Scientist: How does a minibinder grip a site where exposed strand backbone and acidic side chains lie beside aromatic rings and methionine? It has to satisfy polar groups while covering greasy ones.
The target is a C2H2-type domain-containing protein: MGVAYNLTCKRCSYNQNVFLGIGFRYMYLTDILEWYEEPIGKERLREFSKDEITKHVCYHGLYLCNECKFLLNAVYLHLESHSDIYTNRYNCPRCSGVMPAKPIDDEIEAVALACPDCGHANLVCRSYMDWD
The starting binder is: GKNFRLYLMLKGGNYFVRLINKKTNKVFKATVPDDEMKKALKEMSAKEFIEFLDEKKSKDGYSSSLKDILKDLEKSEGGDPDMLLKFFKKFIQ

Backbone model:
Amino acid sequence: MGVAYNLTCKRCSYNQNVFLGIGFRYMYLTDILEWYEEPIGKERLREFSKDEITKHVCYHGLYLCNECKFLLNAVYLHLESHSDIYTNRYNCPRCSGVMPAKPIDDEIEAVALACPDCGHANLVCRSYMDWD
Amino acid sequence: GKNFRLYLMLKGGNYFVRLINKKTNKVFKATVPDDEMKKALKEMSAKEFIEFLDEKKSKDGYSSSLKDILKDLEKSEGGDPDMLLKFFKKFIQ
């Protein structure tokens, strides 16, 4: 199941909706292929889909840029077969630094996040919608 | 999420939308052709998009209007009135 959160800063006007988790369209590789647009990952999805034993992990995550602290809400995609592994990667859209290999592991409501715009500690995180 | 539950599925060239207000248990249901949904997402404001979805509301007698379901959004601390448009834009190509 996925959850929609609103992240707001108490100090400045920063306000972001983040959509985290997994819905119905993430359960099968054939479904993921219909909506996944990044060309390299899409081609790897096609290749891995030919192998019935492929395991996948796909969800919306929140990536924290180690350089500028930008928060990127983006798809994590991991594919694994007997002979091959693929994990998608991002560069930070703000500073071009290499994003971590994985989204934040912890429950977003339990993580103390600094505001990407002003640096004020402890963004206010509020869940408002479940999604599938 | 505390306030709403959203289902969004693409099947047979149509998006099936179901939005539940978890506080009131009111349900909005709609079926929107893929091409119409994509055009709406490209061209409409959040207010226009809500009106567009309401025009597509199911006539089965169990569907509340989307405007009625969303009235509680402003009361649900930190709600973003543009949340549906932002959600659909993120998940529909």

Colleague: Its first strand pairs with the target's last, from Tyr128 to Asp132, while its fourth helix covers target Phe19, His60 and Trp131. Every structure here, and every gain, loss or tie, is computed rather than measured. Each variant is compared with the parent sequence, the best design up to that point.

Scientist: What happens with p.Phe4Gly and p.Lys90Arg in the binder?

Colleague: Phe4, in the first strand, rests on target Met129 and pairs with the backbone of Tyr128 and Asp130. Lys90, in the fourth helix, touches target Phe19 and His60 and hydrogen-bonds to Asn73's backbone. Predicted affinity falls. No reliable bound arrangement emerges, so contacts cannot explain why.

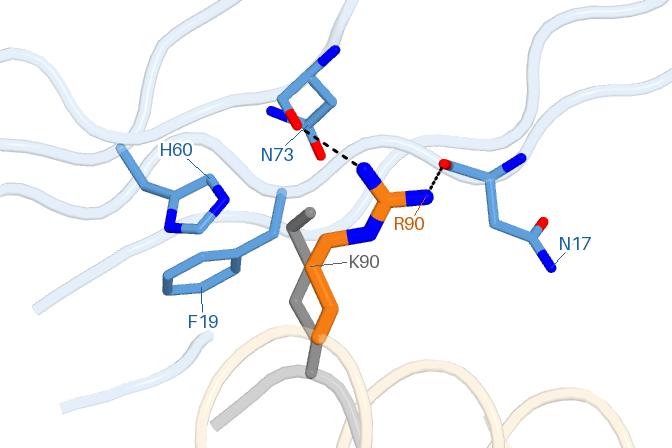
Binder p.Lys90Arg, with the old side chain gray, the new one orange, and target Phe19, His60 and Asn73 blue. The close-ups each come from a single predicted structure, whose polar contacts are dashed; the discussion ignores those that don't recur across predictions.

Scientist: And p.Lys90His alone, replacing that same lysine?

Colleague: It ranks better and becomes the parent sequence. Histidine keeps the packing and hydrogen-bonds to target His60 and Asn73. This patch may prefer a residue without lysine's positive charge.

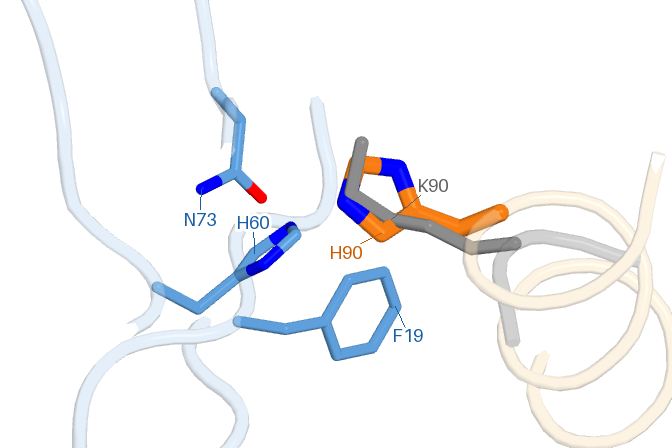
Binder p.Lys90His beside target Phe19, His60 and Asn73.

Scientist: What about p.Phe4Ala, removing the ring that lies on target Met129?

Colleague: That brings a large predicted gain and is kept. Alanine retains the backbone bond to target Asp130, and binder Lys2 now settles against target Ser127, Tyr128 and Met129. The ring probably obstructed that approach.

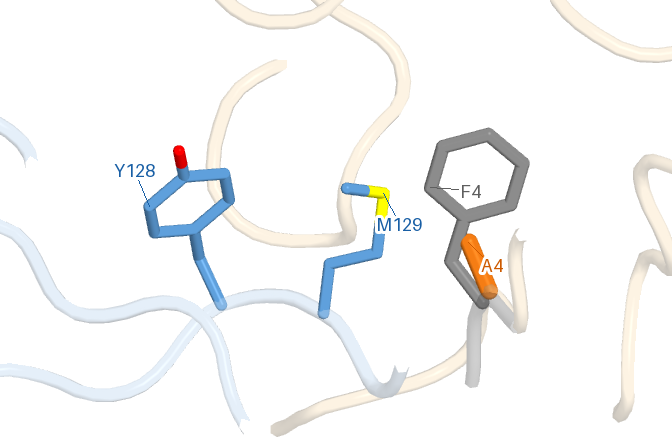
Binder p.Phe4Ala near target Tyr128 and Met129.

Scientist: Suppose p.Lys2Arg comes with p.His90Lys?

Colleague: Lys2, in the opening loop, lies along target Val3 and Ser127 through Asp130, forming a salt bridge with the aspartate. His90 bonds to target His60 and Asn73. This variant is predicted to bind more weakly. Arginine adds a hydrogen bond to target Ser127, but lysine loses the one to His60. Given the earlier comparison at position 90, lysine is the likelier cause.

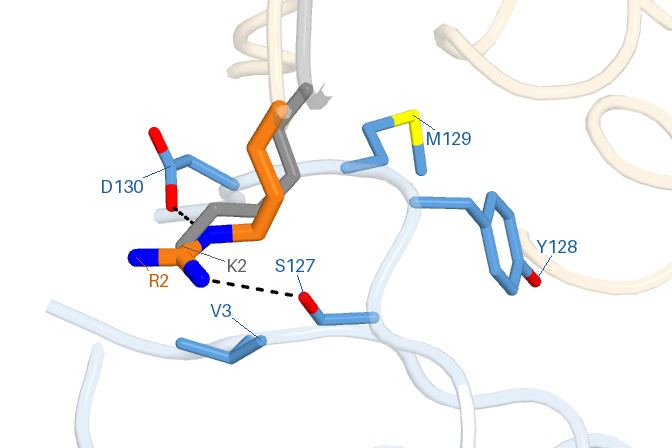
Binder p.Lys2Arg against target Val3 and Ser127 through Asp130.

Scientist: And p.Lys2Arg with p.Gly79Leu?

Colleague: Lys2 has those same contacts, while the loop residue Gly79 has no lasting ones. Predicted affinity rises, and both mutations carry forward. Arginine again bonds to target Ser127, and leucine covers target Tyr128 and Met129. Burying that greasy surface plausibly helps, though neither mutation is tested alone.

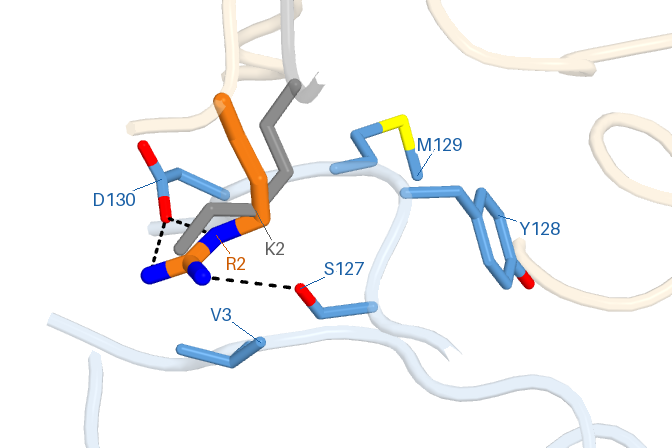
Binder p.Lys2Arg with target Val3, Ser127, Tyr128, Met129 and Asp130.

Scientist: What does p.Arg5Val do in the first strand?

Colleague: Arg5 touches target Asp130 and forms a salt bridge with Asp132. Predicted affinity is about unchanged, so arginine stays. Valine contacts target Met1 and Asp130 without the bridge, suggesting that this charge pair is dispensable.

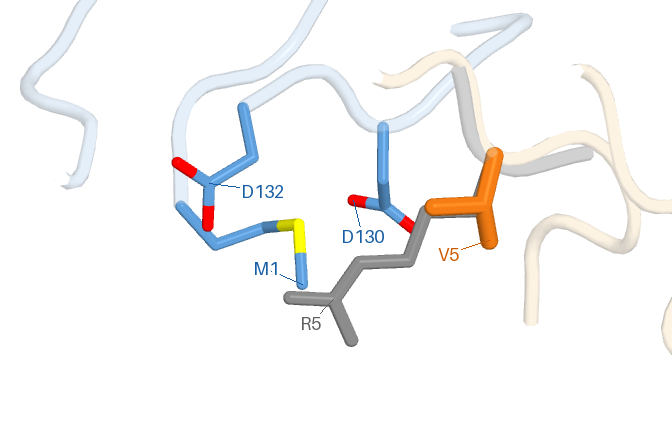
Binder p.Arg5Val near target Met1, Asp130 and Asp132.

Scientist: How about p.Arg5Asn, facing the same aspartates?

Colleague: It ranks level with the parent sequence and is not kept. Asparagine hydrogen-bonds to target Asp132 and the backbone of Asp130. The position seems to accept quite different chemistries.

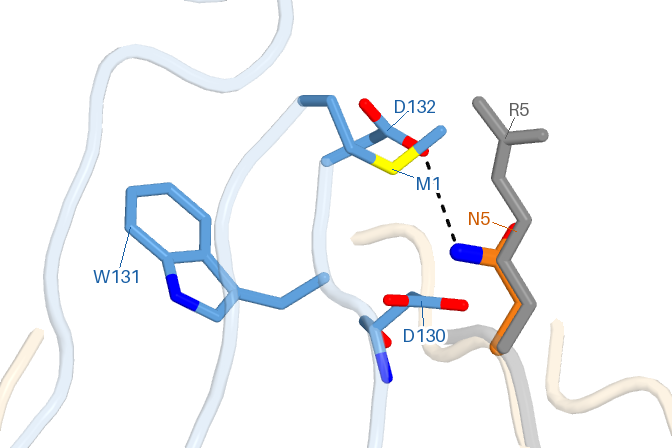
Binder p.Arg5Asn beside target Asp130, Trp131 and Asp132.

Scientist: What follows from p.Ala4Ile with p.Phe91Gln?

Colleague: Ala4 sits against target Met129, and Phe91, in the fourth helix, against target Phe19, His60 and Trp131. The result is a predicted loss. Isoleucine keeps alanine's contacts. Glutamine hydrogen-bonds to target Arg25 and Tyr26 and still touches Trp131, but leaves Phe19 and His60. Lost aromatic packing or renewed bulk at position 4 could be responsible.

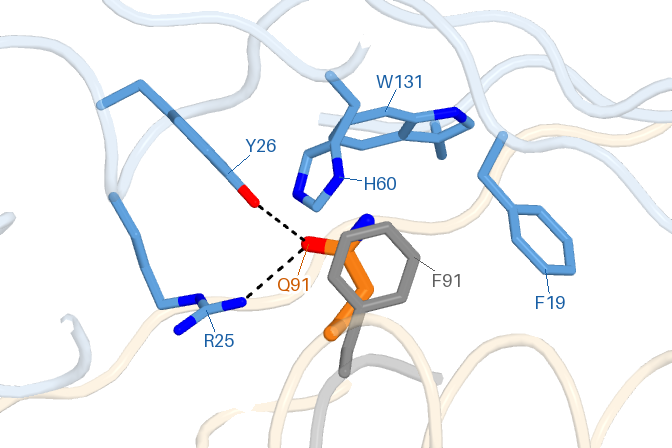
Binder p.Phe91Gln among target Phe19, Arg25, Tyr26, His60 and Trp131.

Scientist: And p.Leu79Tyr, where leucine spans target Tyr128 and Met129?

Colleague: This is expected to be a weaker binder. Tyrosine touches only Tyr128, so a branched aliphatic side chain probably fits across the pair better than a flat ring.

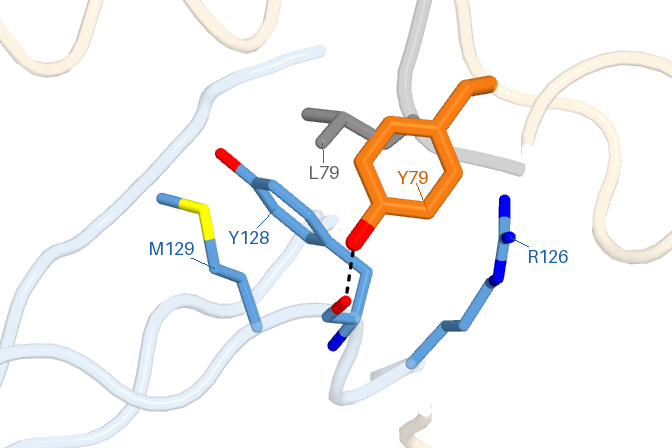
Binder p.Leu79Tyr near target Arg126, Tyr128 and Met129.

Scientist: How does p.Tyr7Leu fare?

Colleague: Tyr7, in the first strand, leans on target Phe24. The ranking hardly moves, and tyrosine remains. Leucine only grazes target Phe24 and Asp132, which suggests that the ring's contact contributes little.

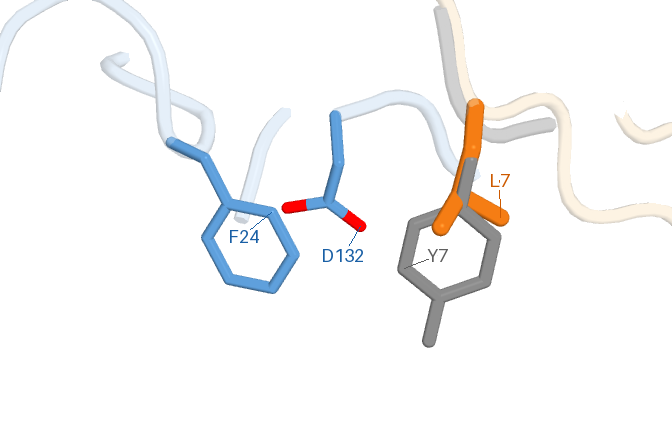
Binder p.Tyr7Leu with target Phe24 and Asp132.

Scientist: What about p.Lys22Arg?

Colleague: Lys22 reaches from a loop to form a salt bridge with target Asp130. Predicted affinity holds steady, leaving the parent sequence as it is. Arginine makes the same bridge, so either positive group apparently serves.

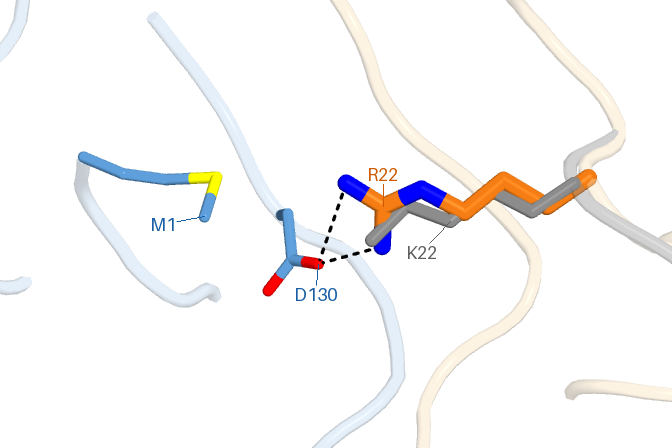
Binder p.Lys22Arg near target Met1 and Asp130.

Scientist: And p.Glu43Lys together with p.His90Glu?

Colleague: Glu43, in the first helix, makes no persistent target contact. His90 touches target Phe19, His60 and Asn73, bonding to His60. The variant ranks about the same and is not adopted. Lys43 stays off the interface, and Glu90 touches only Phe19. New contacts from binder Met9 to target Phe24, Arg25 and Asp31 may compensate, but hydrogen bonding at position 90 does not appear essential.

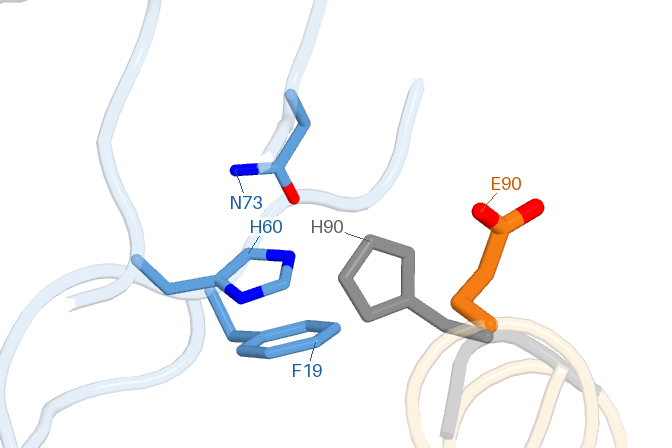
Binder p.His90Glu facing target Phe19, His60 and Asn73.

Scientist: What if the first strand takes p.Leu6Phe and p.Leu8Lys?

Colleague: Leu6 rests on target Met129 and pairs with the backbone of Asp130 and Asp132, while Leu8 also pairs with Asp132. Predicted affinity falls sharply. Phe6 preserves its contacts, but Lys8 loses the backbone bond, and binder Leu79 comes off Met129. The strand pairing may be fraying, though either mutation could cause that.

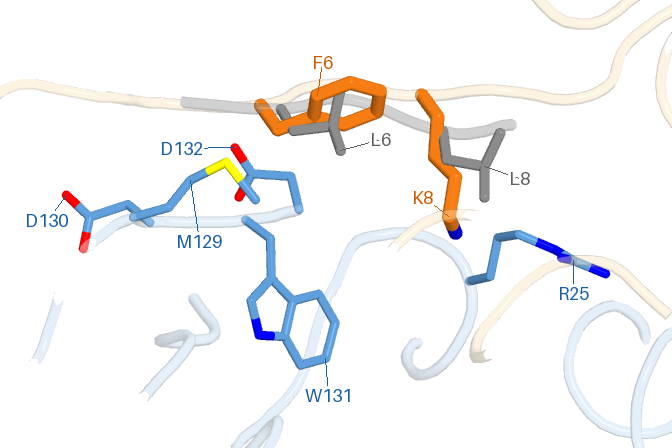
Binder p.Leu6Phe and p.Leu8Lys along target Met129 through Asp132.

Scientist: How about p.Met83Phe in the fourth helix?

Colleague: Met83 lies against target Asn6 and Tyr128. The predicted loss is large. Phenylalanine reaches target Ala4, Asn17, Phe19, Tyr128 and Met129, yet binder Leu79 loses Tyr128. The rigid ring probably crowds a space that flexible methionine fits, so touching more residues need not help.

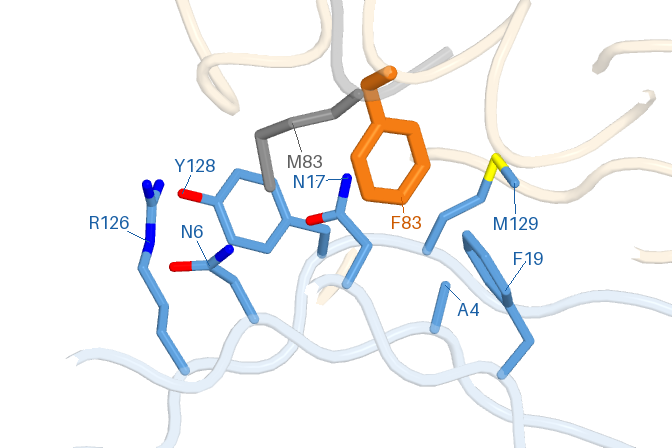
Binder p.Met83Phe among target Ala4, Asn6, Asn17, Phe19, Tyr128 and Met129.

Scientist: And p.Lys86Asp with p.His90Tyr, along that helix?

Colleague: Lys86 merely brushes target Asn17 and Phe19, while His90 sits on target Phe19, His60 and Asn73. The variant is predicted to bind more tightly and becomes the parent sequence. Aspartate hydrogen-bonds to Asn17 and touches Phe19. Tyrosine keeps histidine's packing and bonds to both His60 and Asn73. A closer polar fit may explain the gain, but neither mutation can take sole credit.

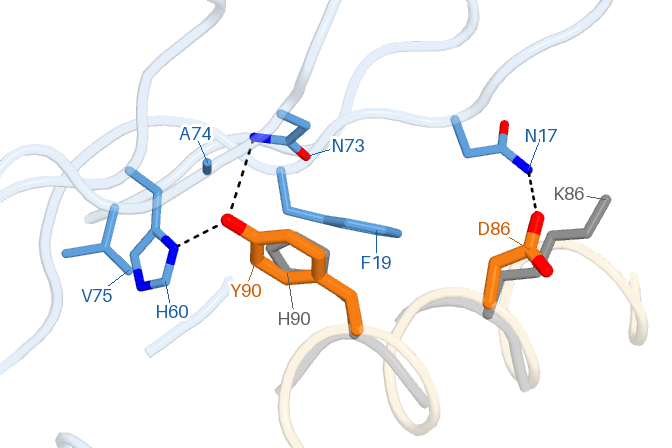
Binder p.Lys86Asp and p.His90Tyr beside target Asn17, Phe19, His60 and Asn73.

Scientist: What do p.Leu6Phe and p.Met83Phe do on this background?

Colleague: Leu6 still lies on target Met129, and Met83 on target Asn6, Asn17 and Tyr128. The pair ranks far worse. Phe6 holds its contacts, and Phe83 adds target Ala4 and Phe19, but binder Leu79 again loses Tyr128, and binder Glu77 loses its backbone bond to target Arg126. Crowding at position 83 could suffice, so Phe6's own effect stays unknown.

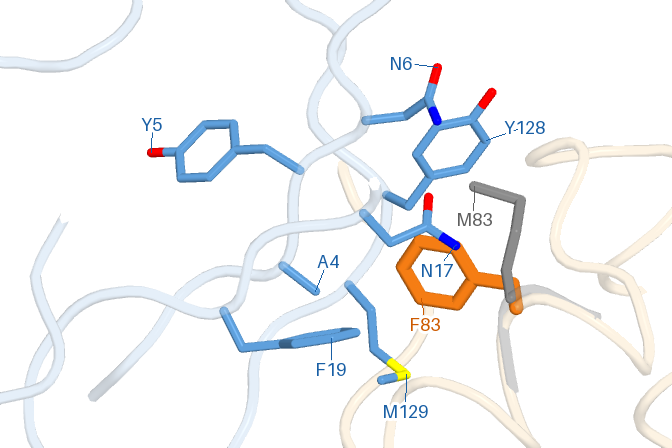
Binder p.Met83Phe with target Ala4, Asn6, Asn17, Phe19 and Tyr128.

Scientist: Which design ranks best overall?

Colleague: The one carrying p.Lys2Arg, p.Phe4Ala, p.Gly79Leu, p.Lys86Asp and p.Lys90Tyr, predicted to bind far more tightly than the start: GRNARLYLMLKGGNYFVRLINKKTNKVFKATVPDDEMKKALKEMSAKEFIEFLDEKKSKDGYSSSLKDILKDLEKSEGLDPDMLLDFFKYFIQ

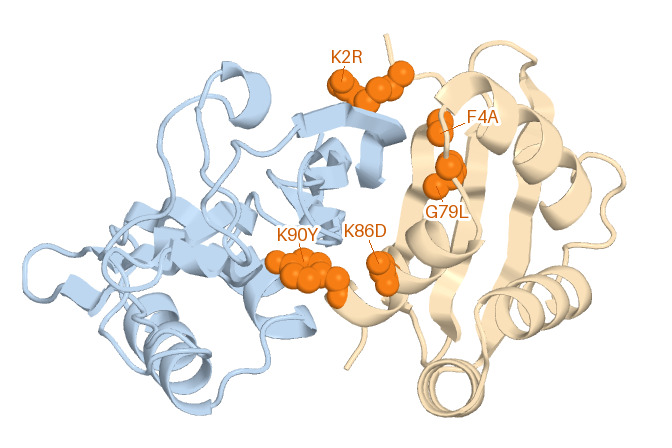
The final complex, with the target pale blue, the binder pale orange and side chains that differ from the start as orange spheres.

Scientist: So what does this target want from a binder?

Colleague: The predictions favor a strand whose residues 4, 6 and 8 pair with the backbone of target Asp130 and Asp132, with small alanine at 4, leucines at 6 and 8, and a long basic residue at 2. They also favor Leu79 over target Tyr128 and Met129, flexible Met83 beside it, and Phe87 and Phe91 on target Phe19 and Trp131, although Phe87 is never varied. Asp86 with Tyr90 suits the target's polar Asn17, His60 and Asn73. Binder positions 5, 7 and 22 look tolerant. The things to avoid are rings at 4, 79 and 83, lysine at 90, and probably anything that loosens the strand pairing or removes the ring at 91.